The target was a DinB family protein, and the site was a patch of helix and loop residues where hydrophobic side chains lie beside charged ones. The binder was a nanobody. All structures and binding outcomes here came from a model, and none was measured.

Target sequence: MAAYNAWQNGSLMSAADTLTEAARQEDRAAFFGSIQRTFSHLLWADTLWMSRFDRWDKPAGGIAESVQFVEDWDQLCALRADADAMIRNWAKKLDEGAVEGRLAWHSGALGRDVEKPLAVCITHFFNHQTHHRGQIHAMLTAAGARPGDTDLFAMPEAP

Starting nanobody: EVQLVESGGGLVQPGGSLTLSCAASGFIIIFFSMAWYRQAPGKKRELVAAIRSSGSTEYMDSVKGRFTISRDNAKNSVYLQMNSLRAEDTAVYYCARYLKRSDDYDSWGQGTLVTVSS

This is the structural model for those sequences.
Amino acid sequence: MAAYNAWQNGSLMSAADTLTEAARQEDRAAFFGSIQRTFSHLLWADTLWMSRFDRWDKPAGGIAESVQFVEDWDQLCALRADADAMIRNWAKKLDEGAVEGRLAWHSGALGRDVEKPLAVCITHFFNHQTHHRGQIHAMLTAAGARPGDTDLFAMPEAP
Amino acid sequence: EVQLVESGGGLVQPGGSLTLSCAASGFIIIFFSMAWYRQAPGKKRELVAAIRSSGSTEYMDSVKGRFTISRDNAKNSVYLQMNSLRAEDTAVYYCARYLKRSDDYDSWGQGTLVTVSS
């Protein structure tokens, strides 16, 4: 999933980069409004989960601020690429080990400590990414951009 | 593989200054809090300074106002500017990711020796 995630993020970012700044920021009535705000939220959420999974620093702000996590488009693209490279490295170590045990954290959204099976948290992590990429893909095509193939079997072989 | 390479240590007189550098590879520092630690002979390794991904910093009391930690995310590097050095600052200095628990460190580099002596 991590290799597919990186491939799809690259495809969507390349498509979004063909648009103007104004087009990326336009409110398209999506859940987070715009292409850029949804990308920002997605990176914020990935960073938060990776702080739980692999000791990344917690991102600044809560879910309400996530749409403003990275406001500069070029910085957002660079951070997305760096994050995807590191998530791939983490997932590679995960494939070599058992996905067992539980994950505990303090949920700001719930205002309390929670504990859940690690495998379910990882499943949610990748499902959350795919969910928001679907929203971005719809906004991109509506804006006239051309994202690449989404079929897993069209993915280039991993290096 | 995670690698942290410290440099910039040396012999300085009391009141002198040094800049330590830490080059990271195998990971991208922008997603982590980074820290400098030091260990004098026969003593436990202690946290000297930390810098979060947000840029906020933390210092041990004895170095506040004298040491400044900084990061250069583009160079994947962390720095420690040490001013007004004292004999008690003599130690091997290590760079590491600043983790919630001290026993969660990945690995330590060779460190860089700072000797403050008249």
């Amino acid at each position: 999933m991590a290799a597919y995630n990186a491939w799809q993020n690259g495809s969507l970012m390349s498509a979004a980069d063909t648009l103007t700044e104004a087009a990326r920021q336009e409110d398209r009535a999506a859940f987070f409004g715009s292409i850029q705000r949804t990308f920002s939220h997605l990176l914020w959420a990935d960073t938060l989960w990776m702080s739980r999974f692999d000791r990344w620093d917690k991102p600044a702000g809560g879910i309400a601020e996530s749409v403003q996590f990275v406001e500069d488009w070029d910085q957002l693209c660079a951070l997305r690429a760096d994050a995807d490279a590191m998530i791939r490295n983490w997932a590679k170590k995960l494939d070599e080990g058992a996905v067992e045990g539980r994950l505990a954290w303090h949920s700001g959204a719930l205002g309390r400590d929670v504990e859940k099976p690690l495998a379910v948290c990882i499943t949610h992590f990748f499902n959350h990414q795919t969910h928001h990429r679907g929203q971005i893909h719809a906004m991109l095509t509506a804006a006239g951009a051309r994202p690449g193939d989404t079929d897993l079997f069209a993915m280039p072989e991993a290096p | 593989e995670v690698q942290l390479v410290e440099s910039g240590g040396g012999l300085v007189q009391p009141g002198g200054s040094l800049t330590l550098s830490c080059a990271a590879s195998g990971f991208i520092i922008i997603f982590f809090s980074m820290a400098w630690y030091r260990q004098a002979p026969g003593k436990k390794r202690e946290l000297v300074a930390a810098i979060r991904s947000s840029g906020s910093t933390e210092y041990m009391d004895s170095v506040k106002g004298r040491f400044t930690i900084s990061r250069d995310n583009a160079k994947n590097s962390v720095y420690l500017q040490m001013n007004s050095l004292r004999a008690e600052d003599t130690a091997v200095y290590y760079c590491a990711r600043y983790l919630k628990r001290s026993d969660d460190y990945d690995s330590w580099g060779q460190g860089t020796l700072v000797t403050v002596s008249s």

Numbering runs sequentially along each chain and follows no antibody scheme. At the start, the binder's CDR1 lay against target Trp56 and the helical residues Leu79, Asp82, Ala83 and Met86. CDR1 and CDR2 both met target Asp57, and CDR3 faced target Arg55.

Trial 1 was Phe27→Tyr/Ser53→Gly. In CDR1, Phe27 had grazed target Met86, while Ser53 in CDR2 had hydrogen-bonded to target Asp57. The variant underperformed in silico and could not be placed reliably. Losing the serine hydroxyl may have mattered, but the swaps were not separated.

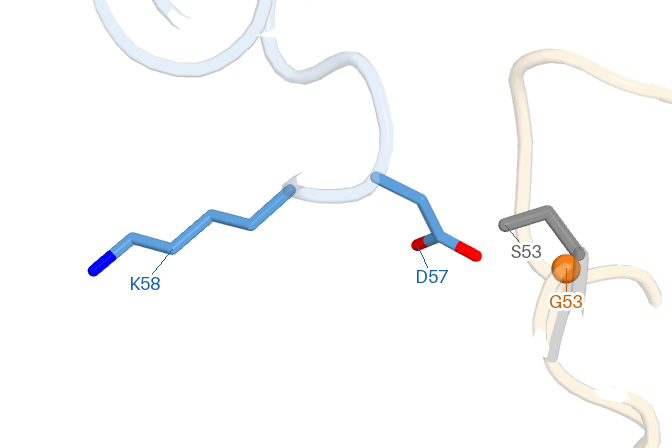
Ser53→Gly near target Asp57 and Lys58, with the old side chain gray, the new one orange and target residues blue. Only one of the repeated predictions is pictured each time, with dashes for its possible hydrogen bonds; the discussion ignores those that don't recur across predictions.

Trial 2, Arg52→Lys/Ser53→Lys, changed two CDR2 residues at target Asp57, which the arginine had brushed and the serine had hydrogen-bonded. Predicted binding was weaker, with no dependable pose. Offering lysines to this acid was apparently not enough.

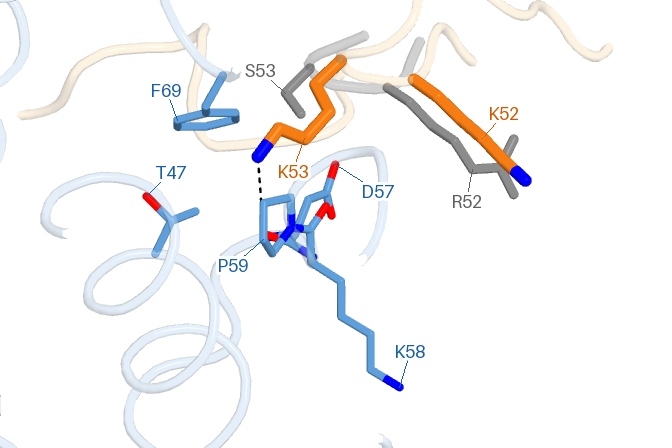
Arg52→Lys/Ser53→Lys near target Thr47, Asp57 and Lys58.

Trial 3 was Phe31→Tyr in CDR1. The phenylalanine had nestled among target Trp56, Asp82, Ala83 and Met86, its backbone hydrogen-bonded to that of Asp57. The variant was predicted to bind more weakly, and its placement was uncertain. This largely hydrophobic pocket may have had neither room nor a partner for a hydroxyl.

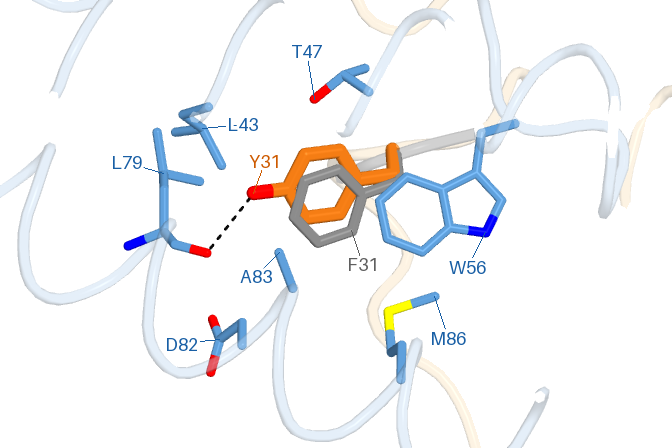
Phe31→Tyr among target Trp56, Leu79, Ala83 and Met86.

Trial 4, Phe31→Lys/Phe32→Tyr, altered that pocket residue and its neighbor, which had rested against target Arg55, Trp56 and Met86. It underperformed in silico and gave no trustworthy complex. Burying a lysine's charge is usually costly, though the tyrosine could have contributed.

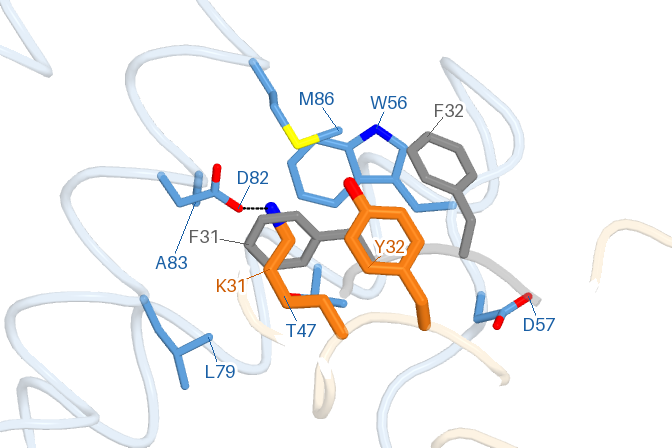
Phe31→Lys/Phe32→Tyr near target Trp56, Asp82 and Met86.

Trial 5 was Phe31→Val/Asp106→Tyr, replacing the pocket ring and a CDR3 acid that had formed a salt bridge with target Arg55. Modelled binding weakened, and the pose was unresolved. Reduced packing, the lost charge pair or both could have been responsible.

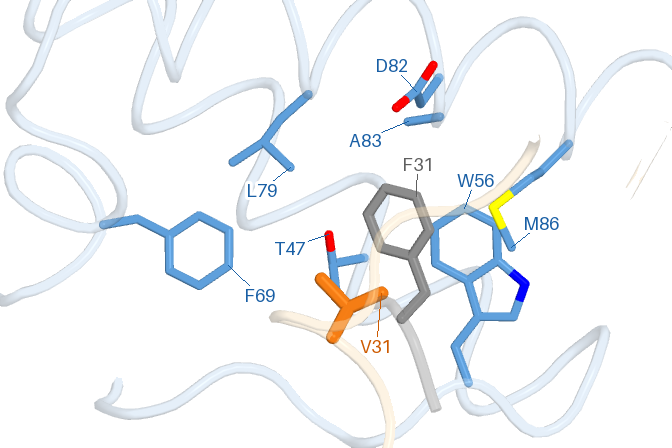
Phe31→Val among target Trp56, Leu79 and Met86.

Trial 6 was Ile28→Thr/Leu99→His. Ile28 in CDR1 had touched target Asp82 and Met86, and Leu99 in CDR3 had just reached target Arg55. The variant performed about the same in silico, so the starting nanobody remained the best design so far. Thr28 kept both contacts and His99 settled against the arginine, suggesting that both positions could accept more polar residues.

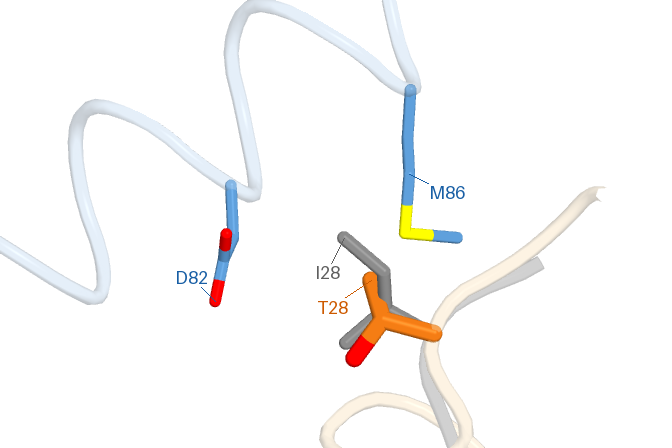
Ile28→Thr beside target Asp82 and Met86.

Trial 7, Ser53→Tyr/Leu99→His, replaced the serine bonded to target Asp57 and the leucine at the edge of target Arg55. It was predicted to bind more tightly, and both swaps were carried forward. Tyr53 spread across target Thr47, Asp57, Pro59 and Phe69, keeping the backbone hydrogen bond to Asp57, while His99 again lay against Arg55. Binder Phe31 also reached target Thr47 and Leu79, and binder Arg52 formed a salt bridge with Asp57, although binder Ser33 lost its hydrogen bond to that acid. The tyrosine's broader packing was a plausible cause, but neither swap was tested alone.

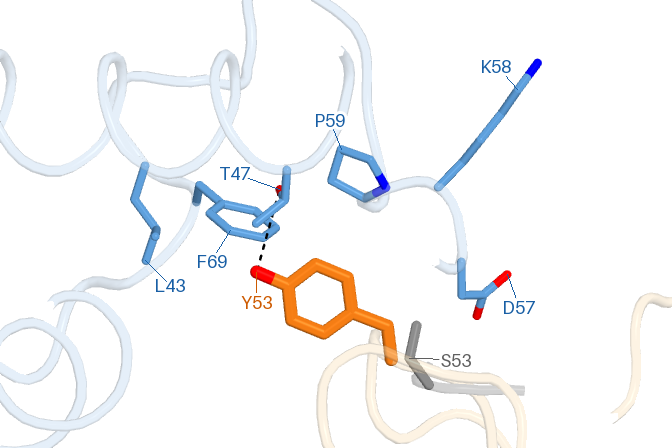
Ser53→Tyr among target Thr47, Asp57, Pro59 and Phe69.

Trial 8 was Ile30→Leu/Tyr53→His. Ile30 in CDR1 had leaned on target Leu79, and Tyr53 had covered the patch around target Pro59 and Phe69. The variant underperformed by a wide margin in silico, with no reliable placement. A smaller, more polar ring or the leucine's different branching may have spoiled the fit.

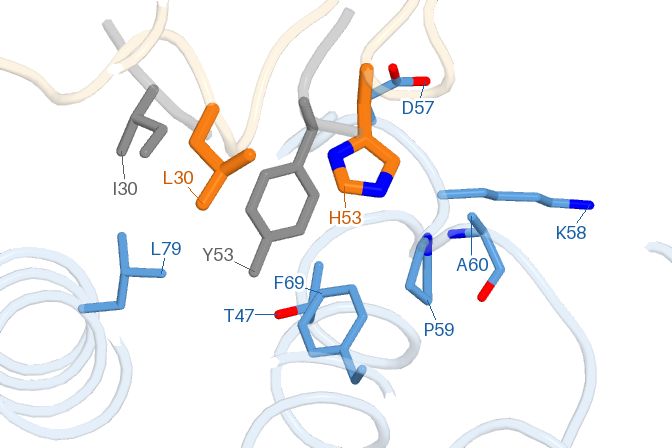
Ile30→Leu/Tyr53→His near target Pro59, Phe69 and Leu79.

Trial 9 was Arg101→Asp in CDR3, where the arginine had sat close to another positive residue, target Lys58. It outperformed the best design so far in silico and took its place. Asp101 formed a salt bridge with the lysine, so this single swap probably turned repulsion into attraction.

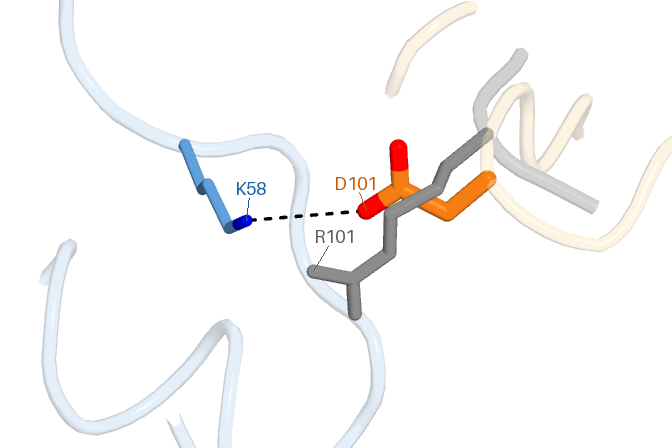
Arg101→Asp beside target Lys58.

Trial 10 made Phe31→Val alone. The ring had by then been touching target Thr47, Trp56, Leu79, Asp82, Ala83 and Met86. Predicted binding was far weaker, and no convincing pose emerged. Valine is hydrophobic but was probably too short to fill the pocket.

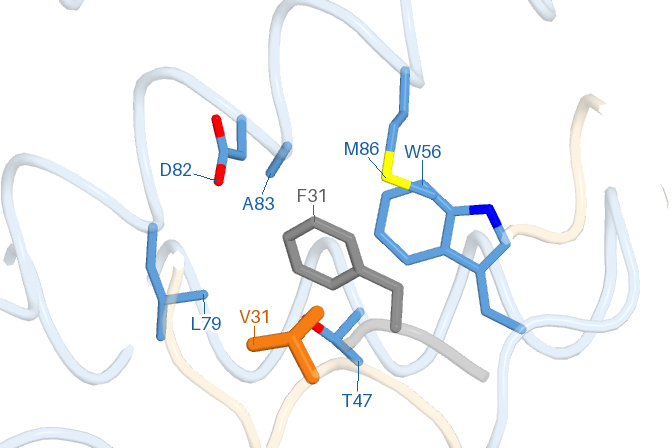
Phe31→Val among target Thr47, Trp56, Ala83 and Met86.

Trial 11 was Ile28→Tyr/Tyr53→His. Ile28 had contacted target Asp82 and Met86, while Tyr53 had covered its patch and, in this design, hydrogen-bonded to target Thr47. The variant was predicted to bind much more weakly. Tyr28 kept the isoleucine's partners, but His53 held only target Asp57, giving up Thr47, Pro59 and Phe69. Binder Phe31 lost touch with target Thr47, and binder Ser33 and Arg52 lost packing against Asp57. New hydrogen bonds to target Asp57 and Arg55 apparently did not compensate. The contacts pointed toward position 53, though Tyr28 could not be cleared.

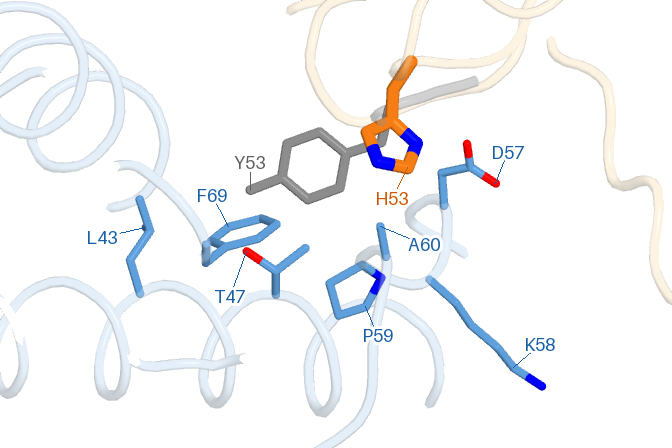
Tyr53→His near target Thr47, Asp57, Pro59 and Phe69.

Trial 12, Asp101→Pro/Asp104→Gly, replaced CDR3 acids that had paired with target Lys58 and Arg55, respectively. It underperformed severely in silico, and its binding mode was uncertain. The likely costs were the missing salt bridges and an altered loop shape, since proline restricts a backbone and glycine loosens it.

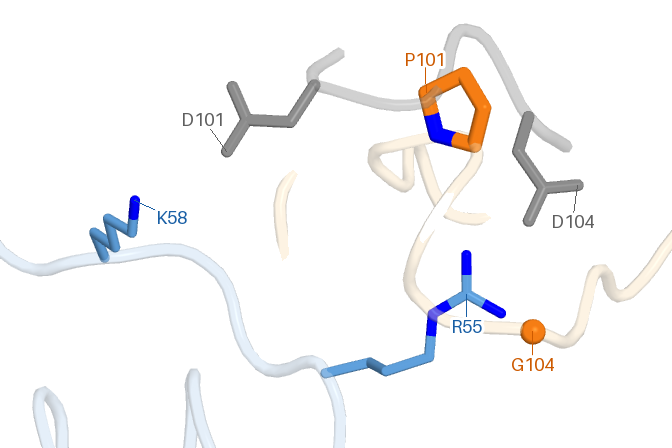
Asp101→Pro/Asp104→Gly, laid onto the earlier design's pose, near target Arg55 and Lys58.

Trial 13 was Ser33→Ala/Tyr105→Val. Ser33 in CDR1 had rested against target Asp57, and Tyr105 in CDR3 had made no lasting contact. Predicted binding tightened, and both swaps were kept. Ala33 still touched Asp57, and Val105 still had no steady partner. Target Arg55 gained a hydrogen bond from binder Ser102 and regained a salt bridge with binder Asp106 that had lapsed since the start. CDR3 may have settled more favorably, but contacts at the swapped positions did not explain the gain.

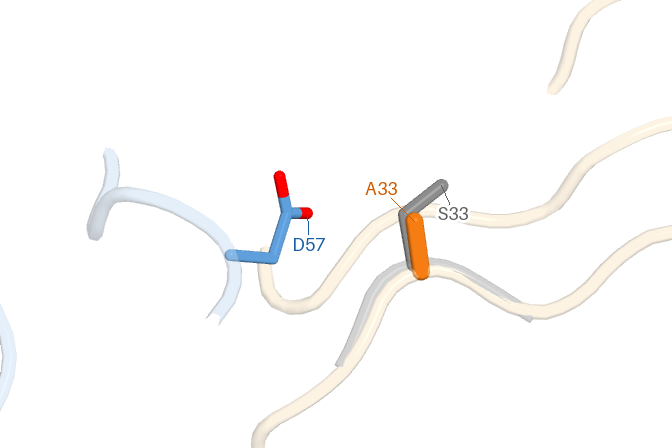
Ser33→Ala beside target Asp57.

Trial 14 was His99→Asp, at the CDR3 position lying against target Arg55. The variant underperformed in silico. Asp99 formed a salt bridge with that arginine, but binder Ser102 lost its hydrogen bond to it. With binder Asp104 and Asp106 already there, another acid may have crowded the negative charge.

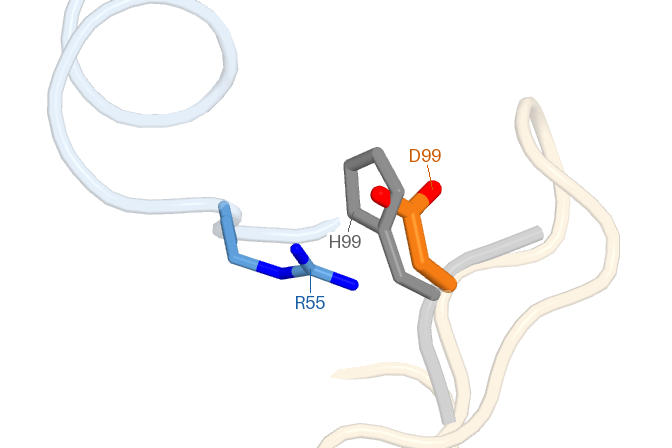
His99→Asp beside target Arg55.

Trial 15 applied Phe31→Val to the updated design, in which the ring had filled the same pocket. Binding was predicted to be far weaker. Val31 kept the backbone hydrogen bond with target Asp57 and still touched Trp56 and Met86, but no longer reached Thr47, Leu79, Asp82 or Ala83. This supported the idea of an underfilled pocket.

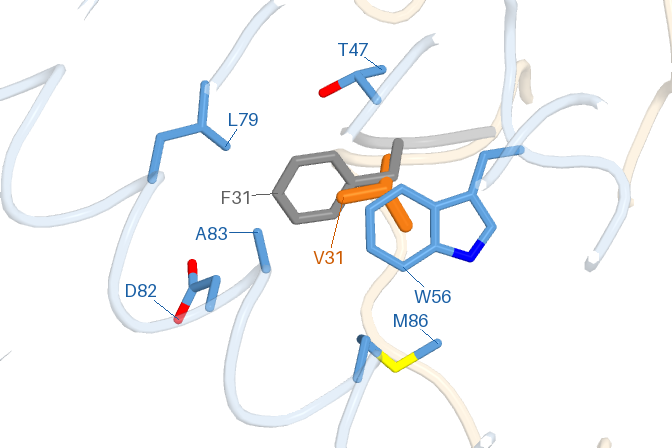
Phe31→Val among target Trp56, Leu79, Asp82 and Met86.

Trial 16 was Arg52→Tyr in CDR2, where the arginine had lain against target Asp57 and formed a salt bridge with it. Predicted binding was essentially unchanged, and the swap was not kept. Tyr52 preserved the contact without the charge pair, suggesting that this salt bridge added little or that the ring made up for it.

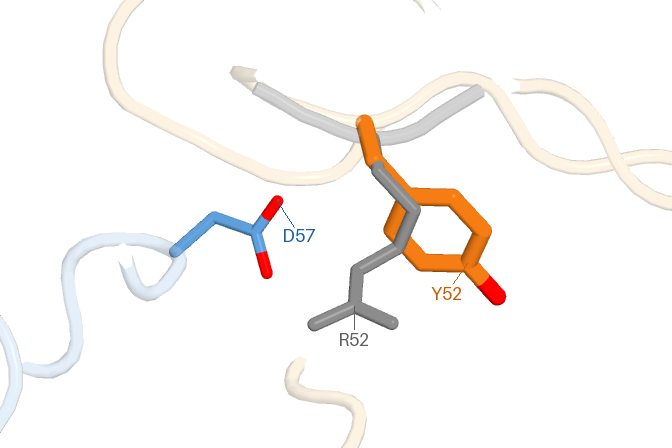
Arg52→Tyr beside target Asp57.

The best design overall came from trial 13 and carried Ser33→Ala/Ser53→Tyr/Leu99→His/Arg101→Asp/Tyr105→Val. It far outperformed the start in silico, with moderate confidence in its modelled interface.

Final nanobody: EVQLVESGGGLVQPGGSLTLSCAASGFIIIFFAMAWYRQAPGKKRELVAAIRYSGSTEYMDSVKGRFTISRDNAKNSVYLQMNSLRAEDTAVYYCARYHKDSDDVDSWGQGTLVTVSS

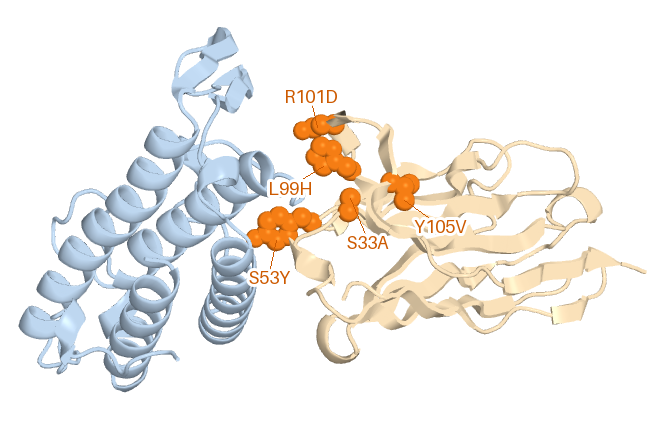
The final complex, with the target pale blue, the binder pale orange and side chains that differ from the start as orange spheres.

Against this target, the predictions favored aromatic anchors beside an acidic CDR3. Binder Phe31 filled the pocket around target Trp56 and Met86, flanked by hydrophobic Ile30 and Phe32, and binder Tyr53 covered target Thr47, Pro59 and Phe69. Both anchors also made backbone hydrogen bonds with target Asp57. In CDR3, the favored arrangement set Asp101 against target Lys58, and His99, Ser102, Asp104 and Asp106 around target Arg55. Binder positions 28 and 52 appeared to tolerate threonine and tyrosine, respectively. The predictions argued against a smaller or more polar residue at 31, a positive charge at 101 and an extra acid at 99. Variants with histidine at 53 or stripped of CDR3 acids also fared poorly, although those swaps were only tested in pairs.